Single-residue changes in a nanobody designed against a YhbY family RNA-binding protein

The target was a YhbY family RNA-binding protein from Erysipelothrix, possibly a single domain of it.

Target sequence: MLSNADKKKLRSIAHEEKAIVQIGKNGITDTVLESFENALLAHNLVKINLLKSAPVTTDDVAQVLVDQFSVDVISNVGRVLIVYRYNKEGRIII

Starting nanobody, the binder (both chains numbered sequentially): QVQLVESGGGSVQAGGSLRLSCAASGYTENILAMAWFRQAPGKGDERVAVIYIKRGTTNYADSVKGRFTISQDNAKNTVYLQMNSLKPEDTALYYCASLSYSKGSGNGLNWGQGTQVTVSS

This is the structural model for those sequences.
């Protein structure tokens, strides 16, 4: 479980990250989940954008990702989610 | 496509209990979450409970916390809503929804037709 200090540090790191997964009008698709998993494996900190056309909320997506991939939600502001999964061999060790 | 059929609605006195069921069929292996909504006369739709299928995490509306419990029976592709300590303001059409990951043109949302719950004082 991440502390508030850990989350603050991760949000700072995420500001510079480019690993973005987008969710649009088709919602959570097989392609979205595959892109997310690939990004999570490559960069254990992942930024997700929801377009205005998305049929789901950031809260819905966050809970699906927690349920499916055991991630920690670092930020959920506007249409942007940032999630993290500890990986001993990952690029970002907290 | 997922088809959803609700059952278990009816009339009950205040303080009573009911258990609703929502049976899913079709492409059920793609379901990520299932939820119960309600629509009371003169009010908009309210999501009262949601369950995320893989780990069973749940969330509830403040209006029903402590009184309603959502649960799943994955062997039957069914979710339940146990409603205890019912109040007249719980009177509504209750319907279930599913969120699936999709392929192609759909958006992954499916809706049932609903089952009426009436709570008399």
């Amino acid at each position: 479980m991440l502390s508030n200090a850990d989350k603050k540090k991760l949000r700072s790191i995420a500001h510079e990250e480019k690993a973005i997964v987008q969710i649009g009008k088709n919602g959570i698709t097989d392609t979205v989940l595959e892109s997310f998993e690939n990004a999570l494996l490559a960069h254990n900190l992942v930024k997700i954008n929801l377009l205005k056309s998305a049929p789901v909320t950031t809260d819905d997506v966050a809970q699906v990702l927690v349920d499916q991939f055991s991630v920690d939600v670092i930020s959920n502001v506007g249409r942007v989610l940032i999630v993290y999964r500890y990986n001993k061999e990952g690029r970002i060790i907290i | 496509q997922v088809q959803l059929v609700e059952s278990g609605g009816g009339s009950v006195q205040a303080g009573g209990s009911l258990r609703l069921s929502c049976a899913a069929s079709g492409y059920t292996e793609n379901i990520l979450a299932m939820a119960w909504f309600r629509q009371a006369p003169g009010k908009g739709d309210e999501r009262v409970a949601v369950i995320y299928i893989k780990r069973g995490t749940t969330n509830y509306a403040d209006s029903v916390k402590g009184r309603f419990t959502i649960s799943q029976d994955n062997a039957k592709n069914t979710v339940y809503l146990q409603m205890n300590s019912l109040k007249p303001e719980d009177t509504a059409l209750y319907y279930c929804a599913s969120l699936s990951y999709s392929k192609g043109s759909g958006n992954g949302l499916n809706w049932g037709q609903g089952t009426q719950v009436t709570v008399s004082s």

All structures and binding outcomes described here were computed, and none was measured experimentally.

S100Y, in CDR3, was predicted to weaken binding greatly relative to the starting design, which served as the first reference. Binder S100 had only grazed target I28, and with tyrosine the complex could not be modelled reliably. The position may have had little room for an aromatic ring.

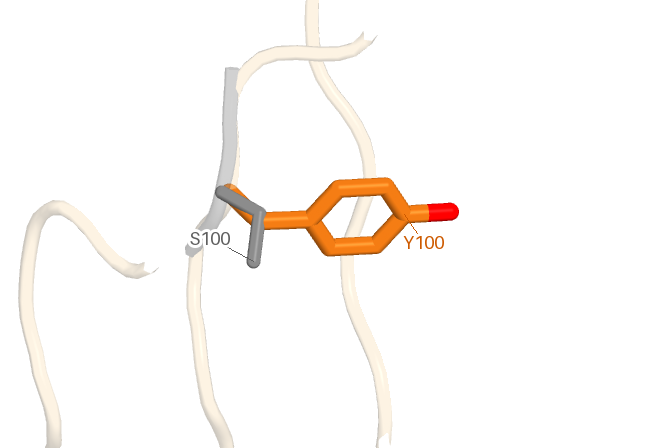
S100Y overlaid on the earlier design's pose, with the old side chain gray and the new one orange; target residues, blue in the close-ups, are too distant to appear here. Dashes in these pictures mark polar contacts in a single prediction; the description keeps to bonds found in a majority of the models.

Predicted binding by the G104Y variant trailed far behind that of the reference. Binder G104, also in CDR3, had made marginal contact with N26 in a target loop, and the variant had no dependable binding pose. Glycine permits backbone angles that other residues disfavor, so the change may have distorted CDR3.

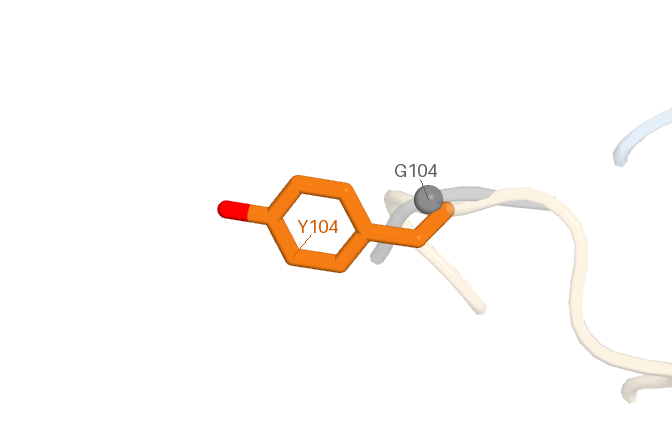
G104Y overlaid on the earlier design's pose, with no target residue near enough to draw.

On this prediction, G104N would make binding much weaker. Asparagine is smaller and more polar than tyrosine, yet the light contact with target N26 again gave way to an uncertain pose. Aromatic bulk alone was therefore an unlikely explanation.

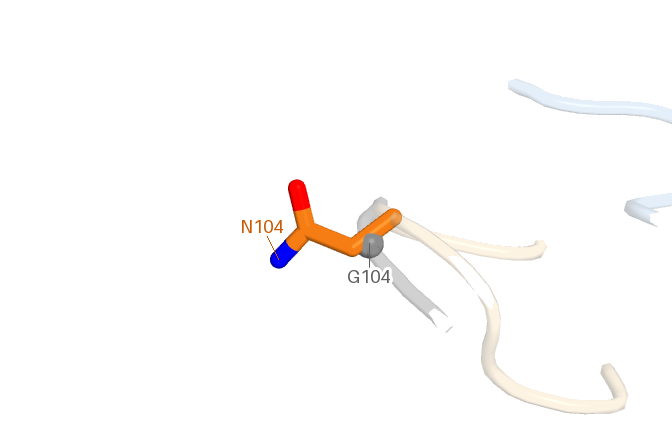
G104N, with no target residue within drawing range.

Predicted binding with G104L worsened sharply, and this variant also could not be placed on the target with confidence. Aromatic, polar and aliphatic replacements had fared alike, suggesting that the loop depended on the flexibility or small size of glycine more than on its glancing contact with target N26.

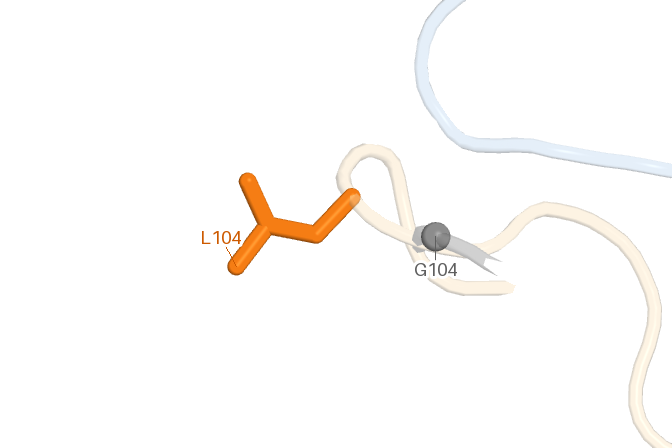
G104L overlaid on the earlier design's pose, with no target residue close by.

K54G, in CDR2, was predicted to weaken binding. Binder K54 had hydrogen-bonded through its backbone to target D67, and had both packed against target Q68 and hydrogen-bonded to its backbone. No reliable pose emerged with glycine. Removing the side chain probably cost the grip on this helix end and may have loosened CDR2.

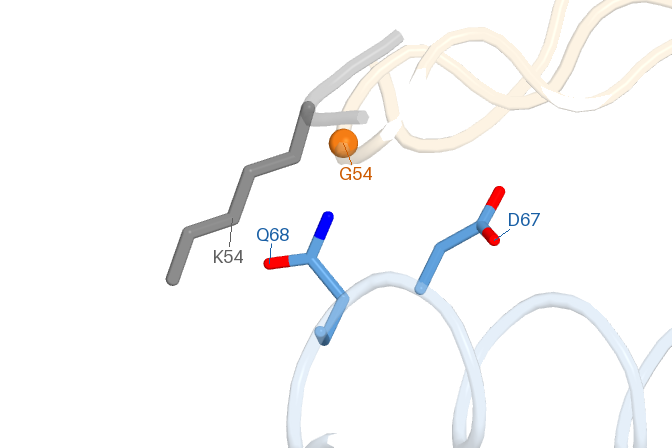
K54G beside target D67 and Q68.

Predicted binding by the Y101M variant surpassed that of the reference. In CDR3, binder Y101 had lain against target I28, T29, D30 and L33, where a loop enters a helix, whereas methionine touched only D30 and L33. The gain thus came without broader contact, perhaps because a flexible nonpolar chain fitted beside L33 more easily than a rigid ring. The Y101M variant became the reference.

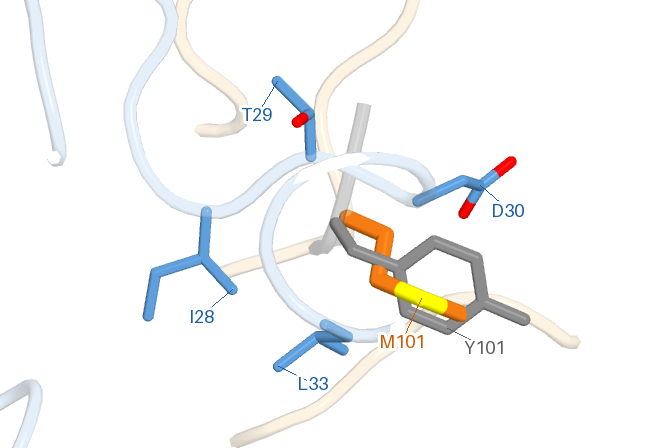
Y101M with target I28, T29, D30 and L33.

On this prediction, G56W would make binding weaker. At this CDR2 position, tryptophan merely brushed target D67, as glycine had, so its large ring added no useful packing. Elsewhere, binder K103 gained a salt bridge to target D30 while binder L99 lost contact with target V56, suggesting a small, unfavorable shift in the pose.

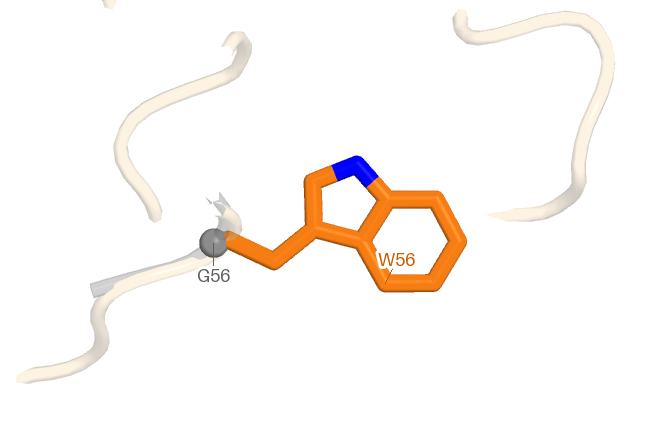
G56W, with no target residue near enough to draw.

Predicted binding with G104N, now in the M101 background, worsened. A pose was obtained this time, and binder N104 skimmed target N26 just as glycine had. These contacts did not explain the loss, although it agreed with a preference for glycine in the loop.

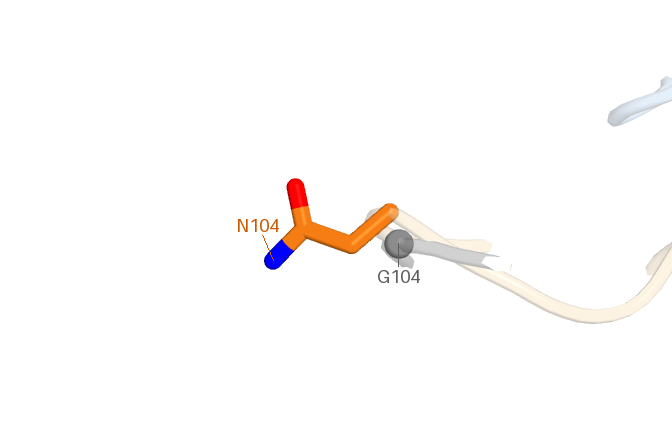
G104N in the M101 background, with no target residue within drawing range.

R55L, in CDR2, was predicted to have essentially no effect on binding. Leucine preserved both the packing on target D67 and the hydrogen bond from the binder backbone to that residue. It gave up arginine's hydrogen bonds to target S70 and to the D67 backbone, which therefore appeared dispensable. The reference retained R55.

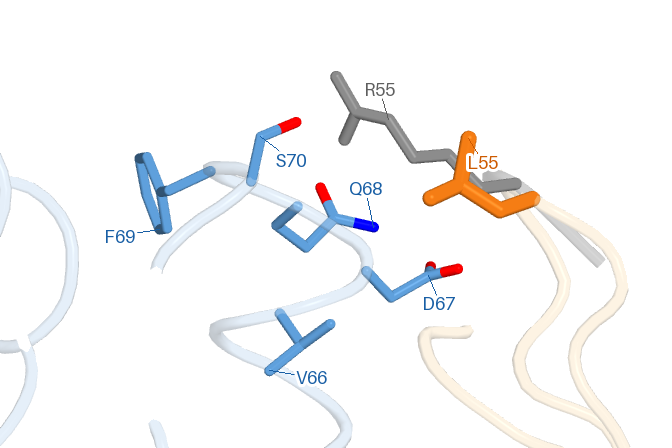
R55L alongside target V66, D67, Q68, F69 and S70.

Predicted binding by the L99I variant exceeded that of the reference. Binder L99, in CDR3, had rested on target V56, and isoleucine reached both V56 and the helix residue D60. CDR2 contacts shifted too: binder Y52 left target V64 and D67 to pack on and hydrogen-bond with D60, and binder K54 gained packing on D67. In CDR1, binder L32 lost contact with target Q68. Branching closer to the backbone may have seated the binder better around D60. L99I was carried forward with Y101M.

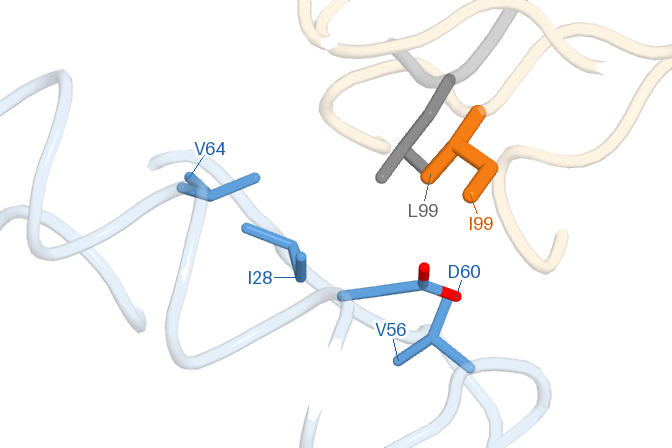
L99I among target I28, V56, D60 and V64.

On this prediction, G106L would make binding far weaker. Like G104, binder G106 lay in CDR3 and scarcely touched target N26. The leucine variant yielded no trustworthy pose, possibly because the loop needed a compact, flexible residue here as well.

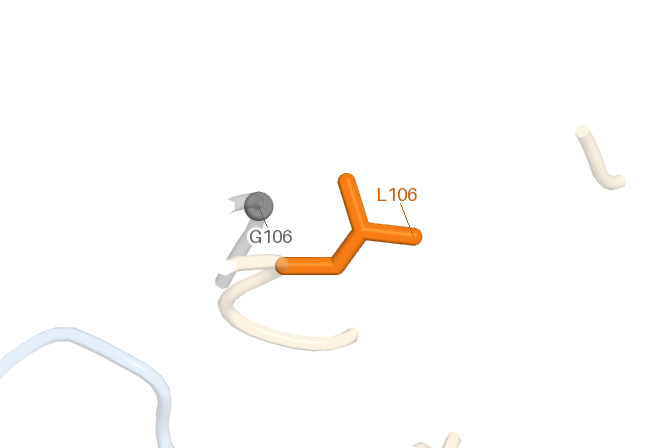
G106L overlaid on the earlier design's pose, with no target residue close by.

Predicted binding with L32D deteriorated greatly. Binder L32 had packed against target I28 and V64, a nonpolar patch formed by a loop and a helix, and the aspartate variant's placement was uncertain. Burying a carboxylate against such residues is costly, and the target's acidic surroundings may have added repulsion.

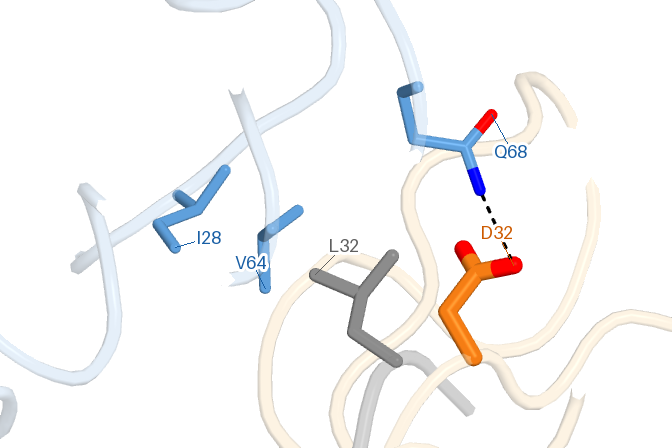
L32D with target I28, V64 and Q68.

N107W, in CDR3, was predicted to weaken binding severely. Binder N107 had packed on P55 in a target loop, but no convincing pose was found with tryptophan. Although aromatic rings often stack well on proline, the indole was probably too large for this space.

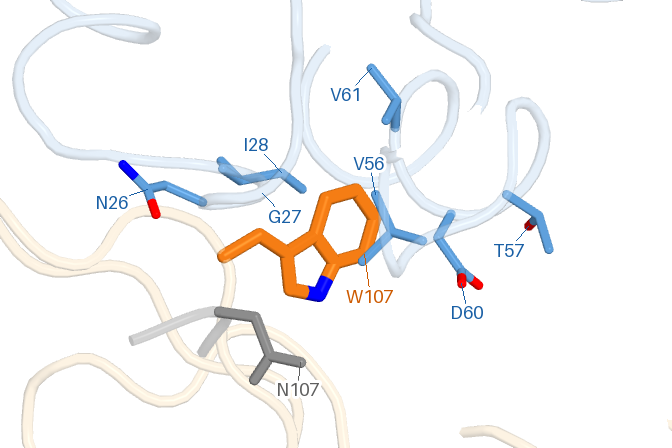
N107W overlaid on the earlier design's pose, near target N26, G27, I28, V56, T57, D60 and V61.

Predicted binding by the S102F variant fell far short of that of the reference. Binder S102, in CDR3, had hydrogen-bonded to the backbone of target N26 and made backbone-to-backbone hydrogen bonds with target I28 and D30. With phenylalanine the pose was unresolved. The ring lacked a hydroxyl and probably prevented the close approach that backbone pairing requires.

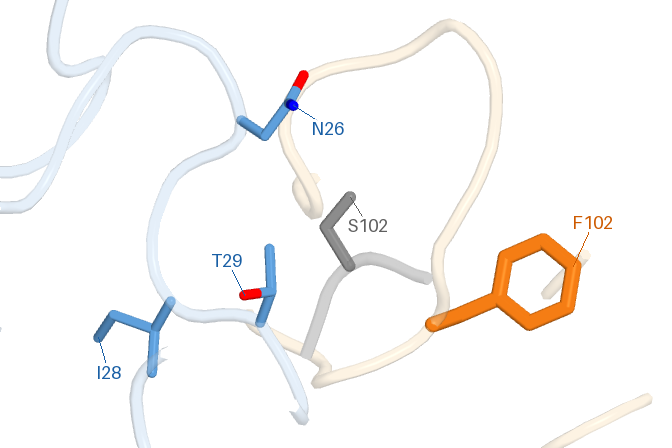
S102F beside target N26, I28 and T29.

On this prediction, S102A would make binding weaker. Alanine kept the backbone pairing with target I28 and packed on target T29, but the hydrogen bonds to N26 and D30 disappeared. The loss was milder than with phenylalanine, suggesting that small size preserved the pose while the serine hydroxyl helped secure it.

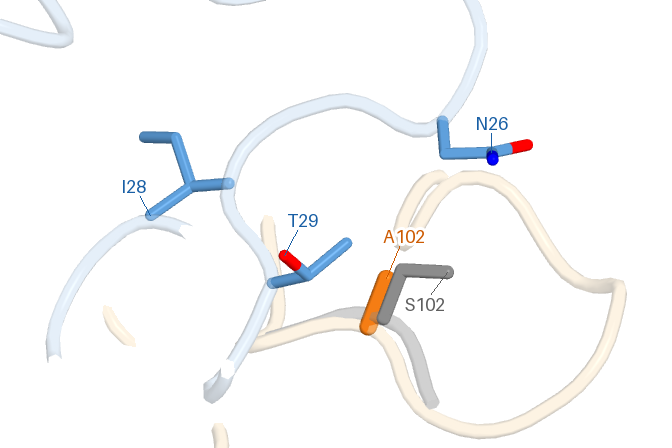
S102A beside target N26, I28 and T29.

Predicted binding with M101I improved. In the current reference, binder M101 touched target T29 as well as D30 and L33, and isoleucine packed on the same residues. Binder I99 lost contact with target V56, and binder S102 lost its backbone bond to D30, so the contacts did not account for the gain. A shorter, less flexible nonpolar side chain may have fitted at lower conformational cost. This variant, carrying I99 and I101, became the reference.

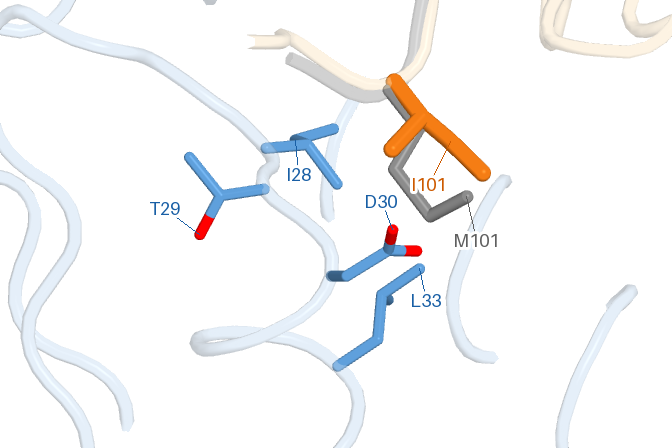
M101I with target I28, T29, D30 and L33.

S100Y, retested on this reference, was predicted to weaken binding. Tyrosine grazed target I28 no more than serine had. Binder I101 gained packing on I28, and binder S102 recovered its backbone bond to target D30. However, binder L32 lost I28, binder R55 lost its hydrogen bond to target S70, and binder T57 lost packing on target Q63. The ring apparently disturbed the interface without adding a useful contact of its own.

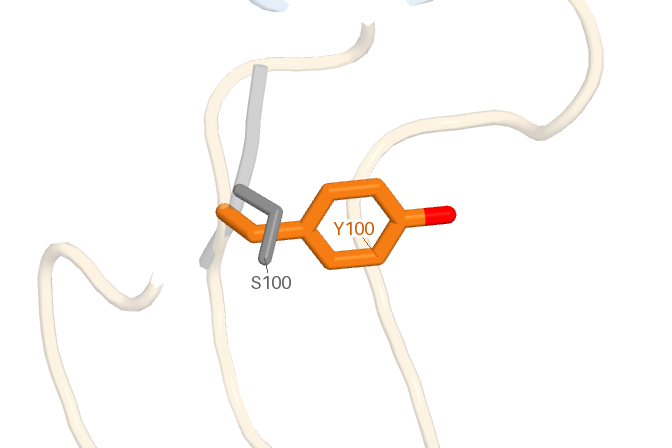
S100Y in the I99 and I101 background, with no target residue near enough to draw.

Predicted binding by the G106L variant, in the same background, lagged far behind that of the reference. Glycine's faint contact with target N26 vanished, and leucine found no stable partner. Binder L32 regained target Q68, and binder Y52 moved its packing from target D60 back to V64 and D67. Binder K54 and T57 lost their packing on target D67 and Q63, respectively. This partly reversed the shift seen with L99I, suggesting that a change in CDR3 shape had spread across the interface.

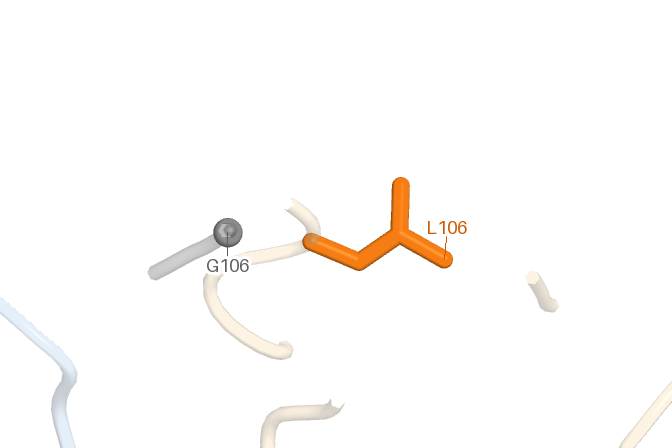
G106L in the I99 and I101 background, with no target residue within drawing range.

The best design overall differed from the start by L99I and Y101I, the latter reached through methionine. Its predicted binding was far stronger than that of the starting nanobody, although confidence in the modelled interface was only moderate.

Final sequence: QVQLVESGGGSVQAGGSLRLSCAASGYTENILAMAWFRQAPGKGDERVAVIYIKRGTTNYADSVKGRFTISQDNAKNTVYLQMNSLKPEDTALYYCASISISKGSGNGLNWGQGTQVTVSS

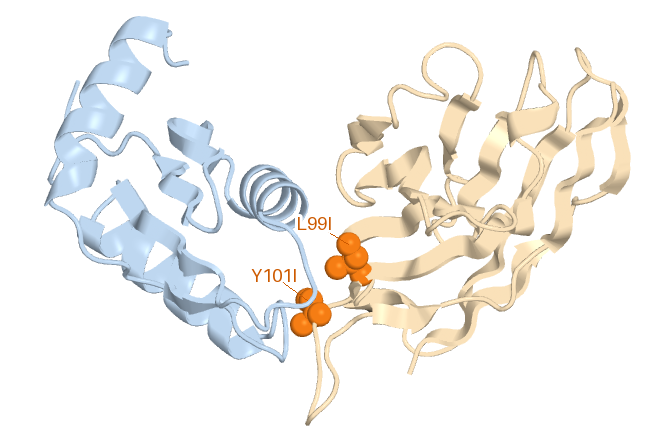
The final complex, with the target pale blue, the binder pale orange and the side chains that differ from the start shown as orange spheres.

For this target, the predictions favored moderately sized aliphatic side chains at the main packing positions. These were leucine at binder position 32 against target I28 and V64, isoleucine at 99 against target D60, and isoleucine at 101 against target T29, D30 and L33. They also favored a small hydroxyl-bearing residue at binder position 102, where serine bonded to the backbone of target N26 and I28.

Along the target helix, lysine at binder position 54 was preferred to glycine and packed on target D67, while position 55 accepted either arginine or leucine. The final model also paired binder R47 and Y52 with target D60, binder T57 with target Q63, binder K103 with target D30, and binder N107 and L109 with target P55. Of these, only N107 was varied, so the needs of the others remained untested.

The predictions disfavored aspartate at binder position 32, large aromatic residues at 56, 100, 102 and 107, and every tested replacement of G104 or G106. Positions that scarcely touched the target gained nothing from added bulk, and the predicted improvements came from reshaping nonpolar side chains already in contact with it.